# Editing a minibinder against an AbiEi family antitoxin

The target is a type IV toxin-antitoxin system AbiEi family antitoxin domain-containing protein from Eggerthellaceae.

Target sequence: MTYYDDIFEVASDNFGLITTAQARELGIAKEELSKLQARGKLKRIGHGVYRIKHHVPSALDVYADAVALVGPEAYVFGHSVLTMLNLASVNPDTIAIGTPKRVRKSLPAHIEAVQRPSGDATTIYEGIPSMTVADAVLFCRGRIMPDRLGEALHDAAEQGLVTNRDFNEIAKELA

Starting binder sequence: MSEAEEDRRLRRVYLMRALERAVRRGGGAGALARVSPRFVEEILAENADHPAFISRVRSLLRRLQ

Computed backbone of the complex, before any changes:
């Protein structure tokens, strides 16, 4: 009699996550999420964000969590794009998340929300909203050593994460 | 059946579903990022008494690289 199978279907393609907004789209009241959490079928990640108990962990979970916790217009930002995609050997203390909205809520200490202009180009990597790799490489100029950025750019091109045109333009700017 | 045995069974079911989804999405290094290799080995170790499950998981992992 639970909504768990419906939640599992949605969450399994979303890093195990279900939000109160997504549940509402399924006709599931937020109180039902609280009941499932109380019965140990969901884990509360933060306000309005839950994960199914039997979620199979991935290296991308922390990024999916950070985006969900910041809000519906949030995306992975700056050097965190490169770290998320294993393009730079960076071990950041925090996950940088961009959003066009002012963030007033308390976030876990490892999440750094940055207000960004509306209309910044974003994309989806492995189901996670993100700054484009091209923009992330350019953003990291002066923040990451040039030879490391060059390696990141080259690896991104080999993976099809940047176009040849973008590769050439960015390579000139890194020189 | 104990709560622990049911939990182990559900972990097998959900791991299999996650790996099958990863294979459908095209495999490769990005697909393995969506499934923790450390977690997979923990589940295999906990279920050494299920050789068909172990064989299927390893077959799917080979398809993911």
């Amino acid at each position: 009699m639970t909504y768990y199978d419906d939640i599992f279907e949605v969450a399994s393609d979303n890093f195990g996550l279900i939000t109160t907004a997504q549940a509402r789209e399924l006709g599931i009241a937020k109180e039902e999420l609280s009941k499932l959490q109380a019965r140990g079928k969901l884990k509360r990640i933060g306000h309005g964000v839950y994960r199914i108990k039997h979620h199979v962990p991935s290296a991308l979970d922390v990024y999916a969590d950070a985006v969900a916790l910041v809000g519906p217009e949030a995306y992975v930002f700056g050097h965190s794009v490169l770290t998320m995609l294993n393009l730079a050997s960076v071990n950041p203390d925090t996950i940088a998340i961009g959003t066009p909205k002012r963030v007033r809520k308390s976030l876990p200490a490892h999440i750094e929300a940055v207000q960004r202009p509306s209309g910044d180009a974003t994309t989806i990597y492995e189901g996670i909203p993100s700054m484009t790799v091209a923009d992330a490489v350019l953003f990291c100029r002066g923040r990451i050593m040039p030879d490391r950025l060059g390696e990141a750019l080259h690896d991104a091109a080999e993976q099809g994460l940047v176009t040849n045109r973008d590769f050439n333009e960015i390579a000139k700017e890194l020189a | 059946m104990s709560e622990a045995e049911e939990d182990r069974r559900l972990r097998r079911v959900y791991l299999m579903r996650a790996l099958e989804r990863a294979v459908r999405r095209g495999g490769g290094a990005g697909a393995l990022a969506r499934v923790s290799p450390r977690f997979v080995e923990e589940i295999l170790a906990e279920n050494a008494d299920h050789p068909a499950f172990i064989s299927r998981v390893r077959s799917l992992l080979r398809r993911l690289q």

Every structure and every effect of an edit described here is inferred from computational predictions, not measured.

## 1. Leucine 15 to alanine, alanine 33 to serine

In the starting binder, Leu15 on the first helix rests against target Val56, and Ala33 in the loop makes a backbone hydrogen bond with target Ala59. The edited design underperforms in silico and has no reliable placement on the target. Lost hydrophobic bulk may matter, but neither edit is tested alone.

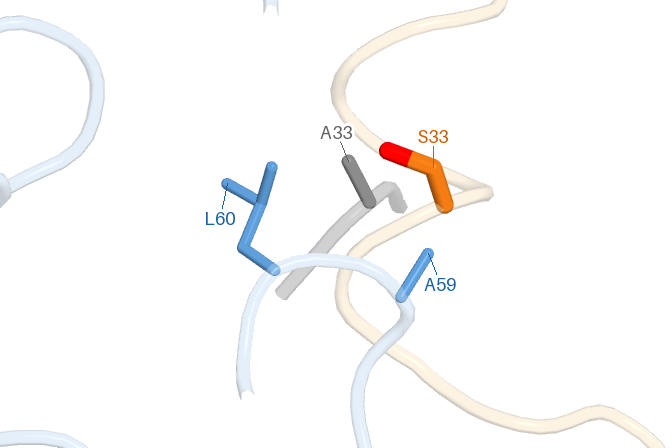
Alanine 33 to serine near target Ala59 and Leu60, with the old side chain gray, the new one orange and target residues blue. These views use one predicted model apiece and draw its polar contacts as dashes; the description keeps to bonds found in a majority of the models.

## 2. Alanine 33 to aspartate

Binder Ala33, with its backbone bond to target Ala59, now changes alone. The modelled interaction gets much stronger, and this design becomes the incumbent.

Asp33 only grazes target Ser58 and Leu60, but the binder shifts. Its Leu10 and Val13 settle on target Phe8, and its Tyr14 on target Ser12, while its Arg17, Ala18 and Ser36 lose packing on target Phe8, Val56 and Pro57, respectively. The benefit may come from this reseating of the helix.

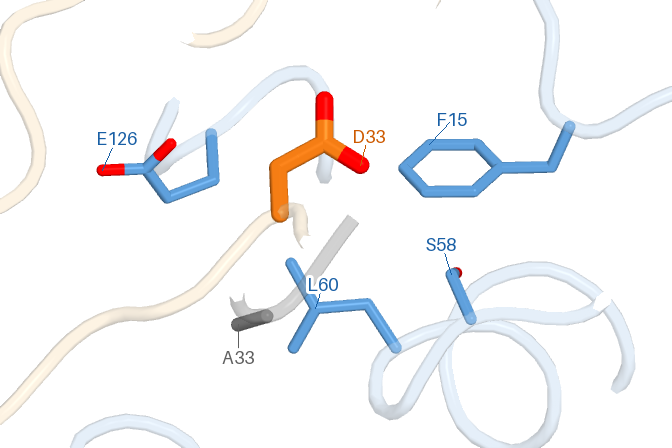
Alanine 33 to aspartate, with target Phe15, Ser58, Leu60 and Glu126.

## 3. Aspartate 33 to asparagine

Binder Asp33, lightly touching target Ser58 and Leu60, becomes its neutral counterpart. The edit is predicted to impair binding severely. Asn33 packs and pairs its backbone with target Ala59, and the helix contacts gained in design 2 disappear. Since the side chains are similar in shape, charge probably matters, although Asp33 shows no salt bridge.

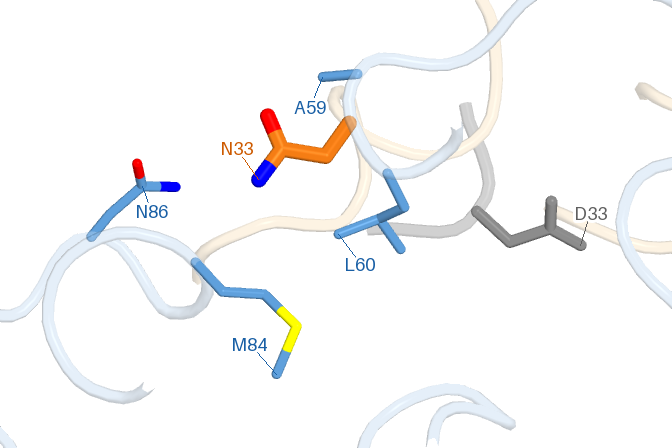
Aspartate 33 to asparagine near target Ala59, Leu60, Met84 and Asn86, with the old binder overlaid on the new pose.

## 4. Aspartate 7 to tyrosine

On the binder's first helix, Asp7 forms a salt bridge with target Lys53 and a hydrogen bond with target His54. The replacement is computed to be unfavorable. Tyr7 lies against both residues without either polar bond. Binder Arg11 gains a hydrogen bond to the target's His55 backbone, while binder Val35 leaves target Val56. Aromatic packing seems an incomplete substitute for the charge pair.

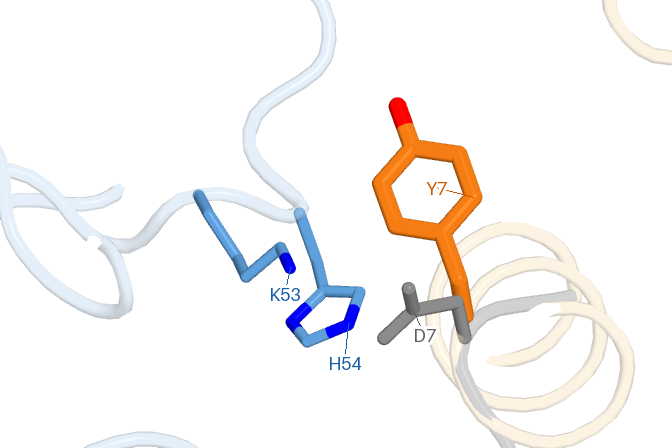
Aspartate 7 to tyrosine beside target Lys53 and His54.

## 5. Arginine 11 to lysine, arginine 34 to glycine

Both binder arginines are peripheral: Arg11 skims target His54, and Arg34 skims target Pro57 and Ser58. Predicted binding is essentially unchanged, so the incumbent stays. Lys11 leans on target His54, and the Gly34 backbone hydrogen-bonds to target Ser58. Neither arginine appears essential, though opposing effects could cancel.

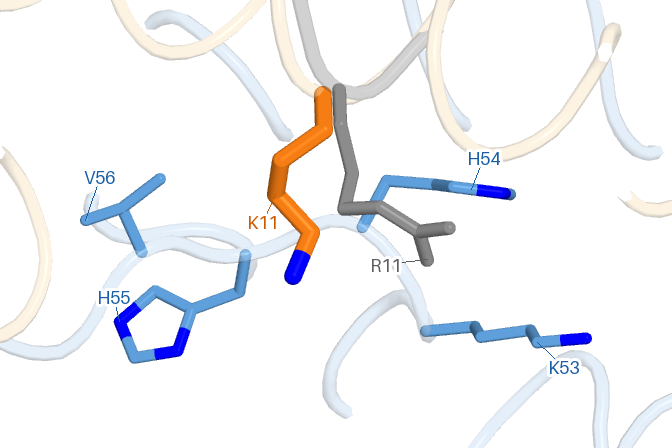
Arginine 11 to lysine, with target Lys53, His54, His55 and Val56.

## 6. Tyrosine 14 to valine, arginine 34 to threonine

Binder Tyr14 nestles among target Phe8, Ser12, Ile52, His54, His55 and Val56 and hydrogen-bonds to the target's Gly16 backbone. Binder Arg34 brushes target Pro57 and Ser58. With both replaced, the modelled interaction gets weaker.

Val14 reaches only target Phe8, His54 and Val56, while Thr34 remains marginal. The likelier cause is valine, which is too short to fill the pocket and has no hydroxyl.

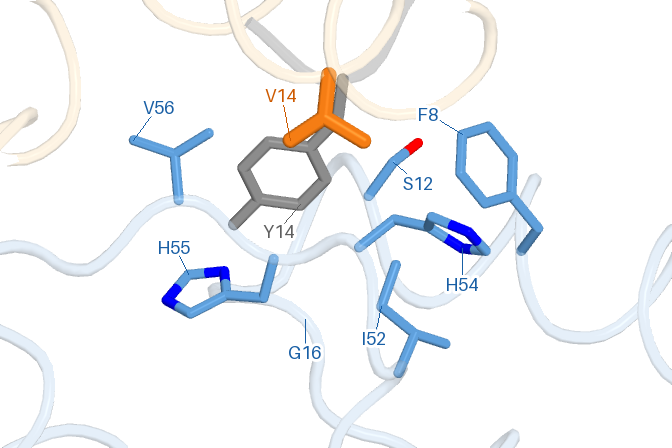
Tyrosine 14 to valine among target Phe8, Ser12, Gly16, Ile52 and His54 through Val56.

## 7. Aspartate 33 to glutamine

A longer, neutral side chain replaces binder Asp33 at the edge of target Ser58 and Leu60. This is expected to hurt considerably. Gln33 makes the backbone bond to target Ala59 and meets target Leu60, and binder Ser36 regains packing on target Pro57. These added contacts do not explain the result, but the missing charge is shared with asparagine and alanine.

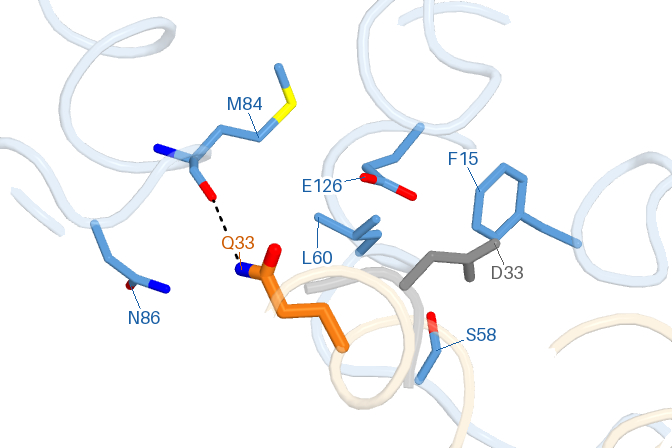
Aspartate 33 to glutamine, with target Phe15, Ser58, Leu60, Met84, Asn86 and Glu126.

## 8. Arginine 21 to lysine

Arg21, on the binder's first helix, forms a salt bridge with target Asp13 and a hydrogen bond to the target's Ser12 backbone. Lysine underperforms badly in silico, leaving the binder's position uncertain. Positive charge alone appears insufficient: arginine's longer reach and forked guanidinium group may be needed to engage both partners.

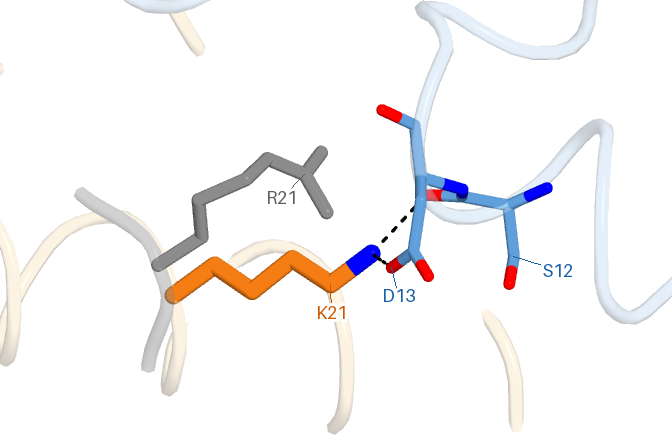
Arginine 21 to lysine beside target Ser12 and Asp13.

## 9. Aspartate 7 to asparagine, tyrosine 14 to threonine

Binder Asp7 bonds with target Lys53 and His54, while binder Tyr14 fills the pocket between target Phe8 and Val56. Together the edits are computed to be highly unfavorable, and no dependable complex emerges. Removing either the charge or the ring could be responsible.

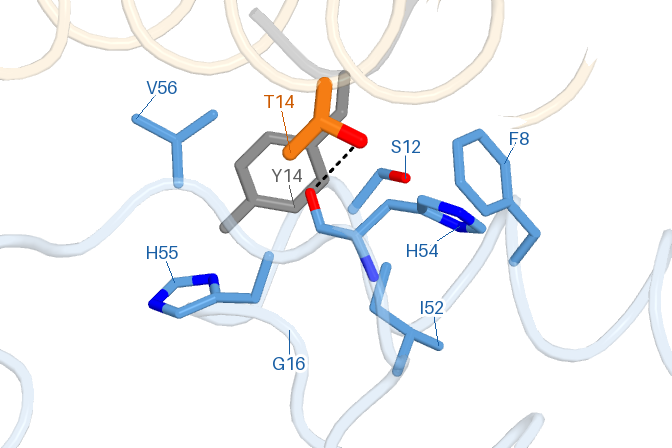
Tyrosine 14 to threonine among target Phe8, Ser12, Gly16, Ile52 and His54 through Val56.

## 10. Valine 13 to leucine

Val13 on the binder's first helix sits against target Phe8. The modelled interaction becomes far weaker with leucine, and its contacts cannot be assigned with confidence. Both residues are hydrophobic, so shape is the probable issue, with the longer side chain perhaps crowding the target's ring.

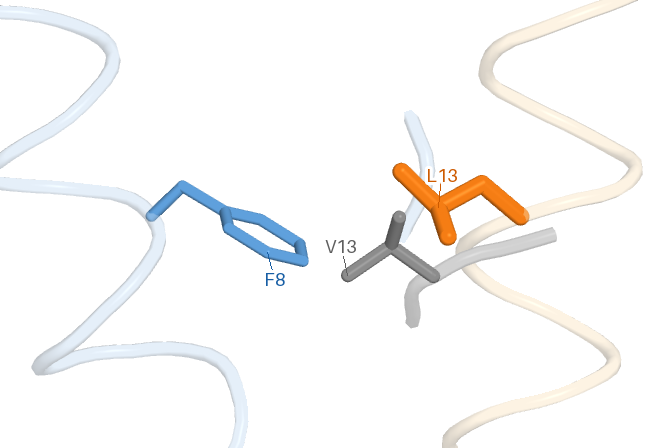
Valine 13 to leucine next to target Phe8.

## 11. Arginine 17 to tryptophan, aspartate 33 to methionine

Binder Arg17 makes a salt bridge with target Glu9 and a hydrogen bond with target Ser12; binder Asp33 grazes target Ser58 and Leu60. The pair is predicted to impair binding sharply and yields no trustworthy pose. Other neutral residues at position 33 already fare poorly, so tryptophan's share of the loss is unclear.

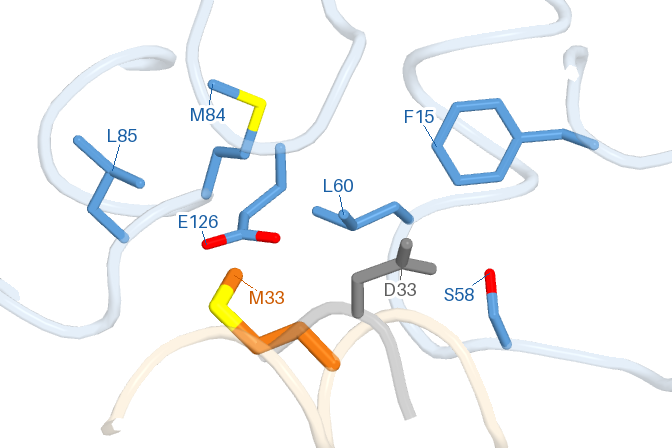
Aspartate 33 to methionine, with target Phe15, Ser58, Leu60, Met84, Leu85 and Glu126.

## 12. Arginine 17 to tyrosine, valine 35 to phenylalanine

Aromatic rings replace binder Arg17, the partner of target Glu9 and Ser12, and binder Val35, a loop residue resting on target Val56. The design underperforms the incumbent in silico. Tyr17 hardly reaches target Ser12, and Phe35 only skirts target Pro57 and Ser58. The lost salt bridge and the lost hydrophobic contact may both contribute.

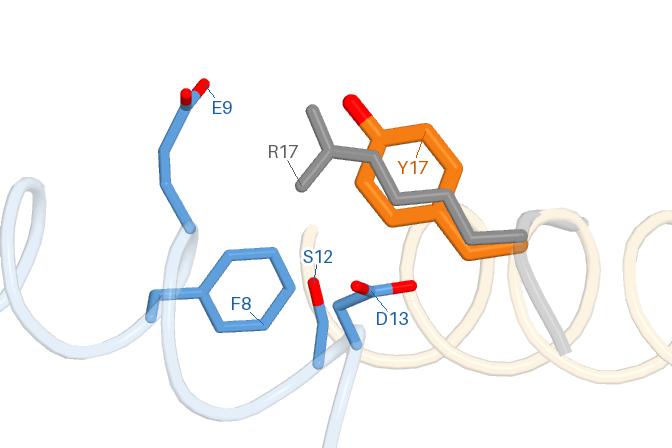
Arginine 17 to tyrosine near target Phe8, Glu9, Ser12 and Asp13.

## 13. Tyrosine 14 to arginine, isoleucine 43 to valine

The binder's Tyr14, in its pocket, and Ile43, on the second helix, both touch target Val56. These edits are expected to hurt greatly, and the binder finds no well-defined position. A flexible, charged side chain plausibly suits the partly hydrophobic pocket poorly, though shortening residue 43 could add to the cost.

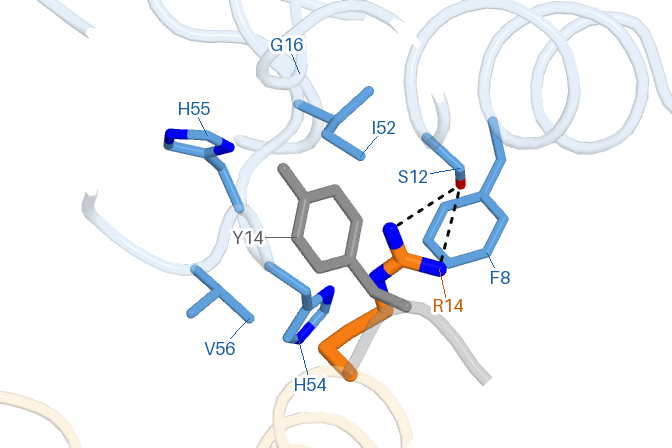
Tyrosine 14 to arginine among target Phe8, Ser12, Gly16, Ile52 and His54 through Val56.

## 14. Tyrosine 14 to lysine, leucine 32 to glutamine

Binder Tyr14 reaches through the pocket to target Gly16, whereas binder Leu32 in the loop only brushes target Asn86 and Glu126. The combination is computed to be strongly unfavorable, with no credible docking arrangement. Because Leu32 touches so little, losing the tyrosine is the more likely explanation.

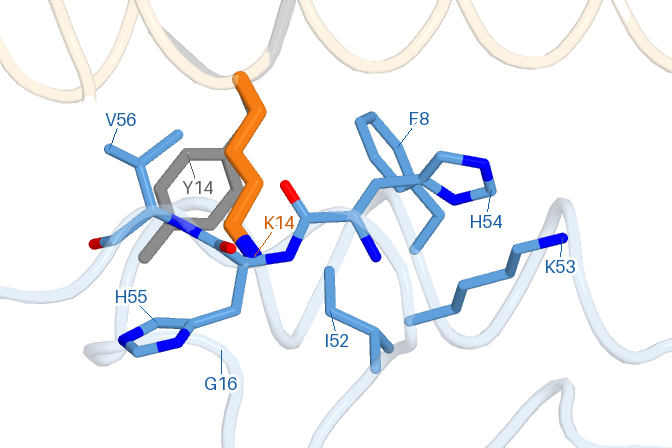
Tyrosine 14 to lysine, overlaid on the earlier design's pose, with target Phe8, Gly16 and Ile52 through Val56.

## 15. Valine 13 to isoleucine, tyrosine 14 to tryptophan

The binder's Val13 and Tyr14, which share target Phe8, both grow while keeping their chemical class. The modelled interaction weakens markedly, and the pose is unresolved. As in design 10, there may be little room for extra bulk; tryptophan also lacks tyrosine's hydroxyl.

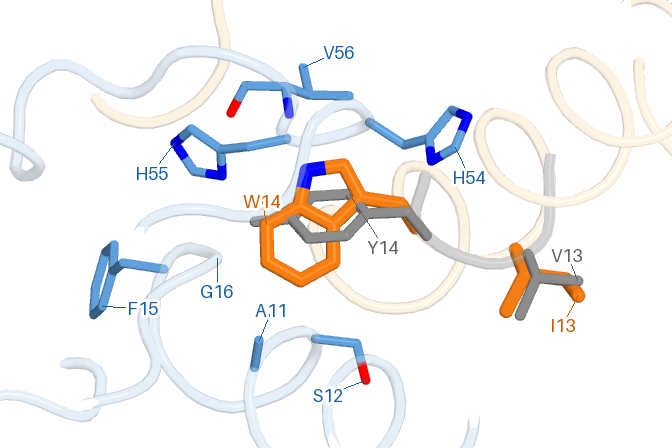
Tyrosine 14 to tryptophan and valine 13 to isoleucine, with target Ala11, Ser12, Phe15, Gly16 and His54 through Val56.

## 16. Alanine 31 to lysine, phenylalanine 39 to tyrosine

Ala31 in the binder's loop has no consistent partner, and Phe39 on its second helix lies on target Pro57. The edits are predicted to impair binding.

Lys31 grazes target Asn86 and Gln159, and Tyr39 covers target Val56 and Pro57. Binder Ala18, Ala29 and Leu32 gain contacts, but binder Leu10 and Val13 leave target Phe8, and binder Asp7 loses packing on target His54. That end of the helix seems worth more than the new contacts.

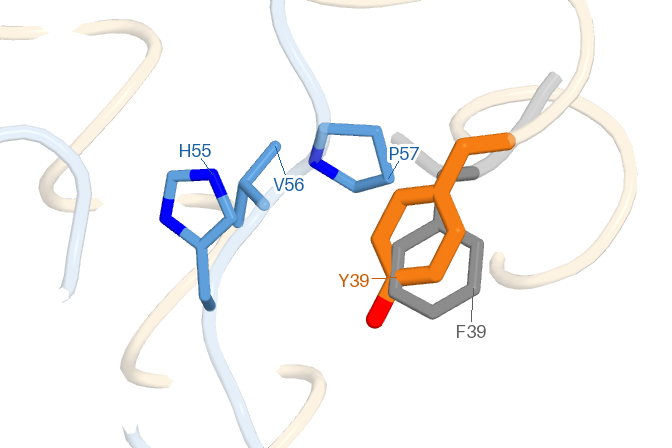
Phenylalanine 39 to tyrosine beside target His55, Val56 and Pro57.

## 17. Aspartate 7 to serine

Binder Asp7, which pairs with target Lys53 and lies against target His54, becomes small and neutral. In silico, the design underperforms by a wide margin. Ser7 keeps the hydrogen bond to target His54 but loses the salt bridge and packing, and binder Val35 leaves target Val56. Charge again looks important; tyrosine's packing may have softened its loss in design 4.

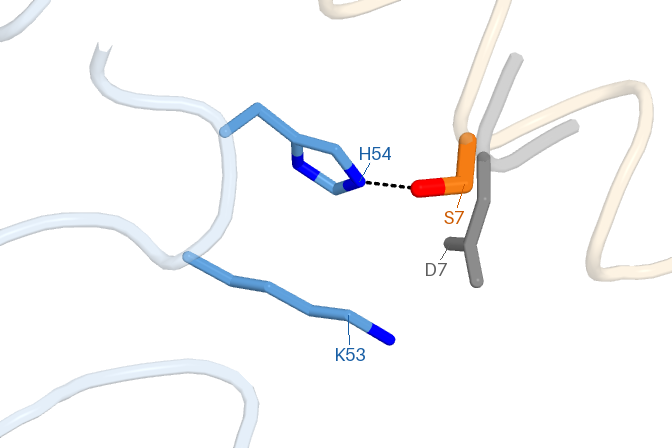
Aspartate 7 to serine beside target Lys53 and His54.

## 18. Glycine 30 to leucine, arginine 34 to valine

In the binder's loop, Gly30 scarcely meets target Asn86 and Gln159, and Arg34 skims target Pro57 and Ser58. The pair is predicted to improve binding, and both edits join Asp33 in the incumbent.

Leu30 tucks against target Leu60, Met84, Leu85, Tyr125 and Glu126. Target Glu126 also gains packing from binder Val34 and a salt bridge from binder Arg25. Covering this largely hydrophobic patch probably helps, though the edits' effects cannot be separated.

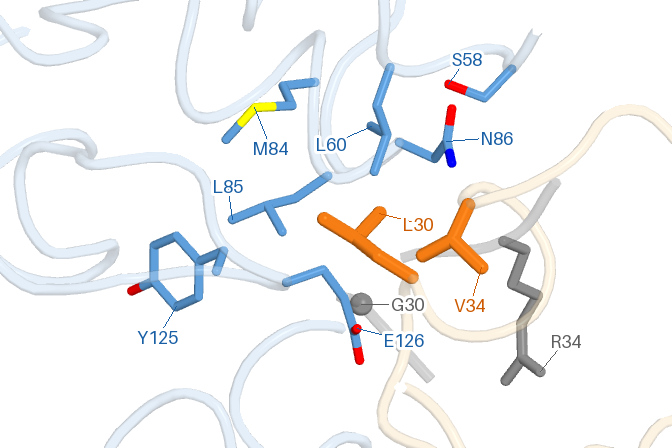
Glycine 30 to leucine and arginine 34 to valine near target Leu60, Met84, Leu85, Tyr125 and Glu126, with the old binder overlaid on the new pose.

## 19. Leucine 30 to histidine, phenylalanine 39 to histidine

Binder Leu30 covers the patch around target Leu85, and binder Phe39 rests on target Pro57. The design with both histidines outperforms the incumbent in silico and replaces it.

His30 lies against target Leu85 and Asn86 and hydrogen-bonds to the target's Leu85 backbone and Gln159. His39 stays on target Pro57, while binder Asp33 and Val34 lose packing on target Ala59 and Glu126, respectively. The new hydrogen bonds may outweigh the lost hydrophobic contact, but either histidine could supply the gain.

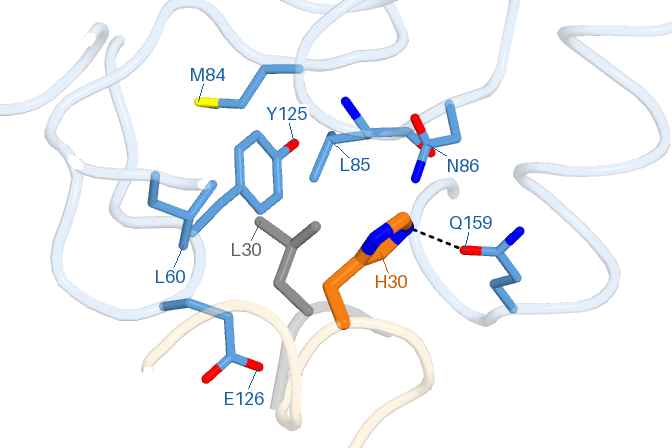
Leucine 30 to histidine, with target Leu60, Met84, Leu85, Asn86, Tyr125, Glu126 and Gln159.

## What the predictions favor

Design 19 is the best overall. It differs from the start by His30, Asp33, Val34 and His39, and its confidently modelled interaction is far stronger.

Final binder sequence: MSEAEEDRRLRRVYLMRALERAVRRGGGAHALDVVSPRHVEEILAENADHPAFISRVRSLLRRLQ

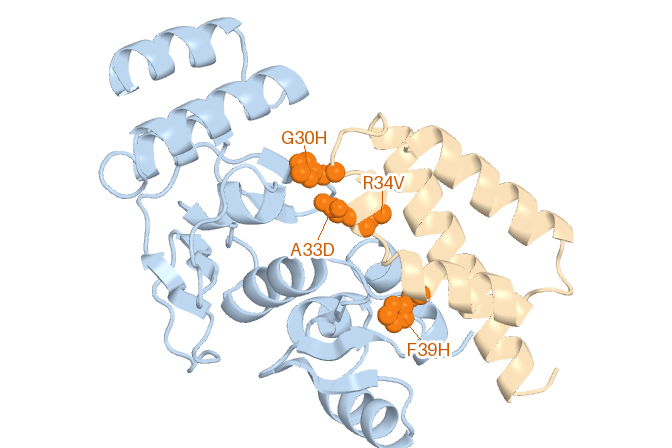
The final complex, with the target pale blue, the binder pale orange and side chains that differ from the start as orange spheres.

The predictions favor an interface carried by the binder's first helix. Tyrosine at position 14 fills the pocket and bonds to the target's Gly16 backbone, while the binder's Leu10 and compact Val13 cover target Phe8. Complementary charges flank this core: aspartate at 7 for target Lys53, arginine at 21 for target Asp13 and, less directly tested, arginine at 17 for target Glu9.

In the binder's loop, aspartate at 33 gives the largest computed gain, apparently by influencing how the helix sits. Position 30 seems to benefit from a side chain that reaches the target's Leu85 region, and histidine adds hydrogen bonds there, though this evidence comes from paired edits. Binder Val35 and Ile43 supply hydrophobic contact with target Val56, and a ring at 39 covers target Pro57. Binder positions 11 and 34 appear more tolerant.

The predictions argue against neutralizing binder Asp7 or Asp33, replacing its Tyr14, enlarging its Val13, or gaining loop contacts at the expense of packing on target Phe8. Even conservative swaps, such as arginine 21 to lysine, can carry a large predicted cost.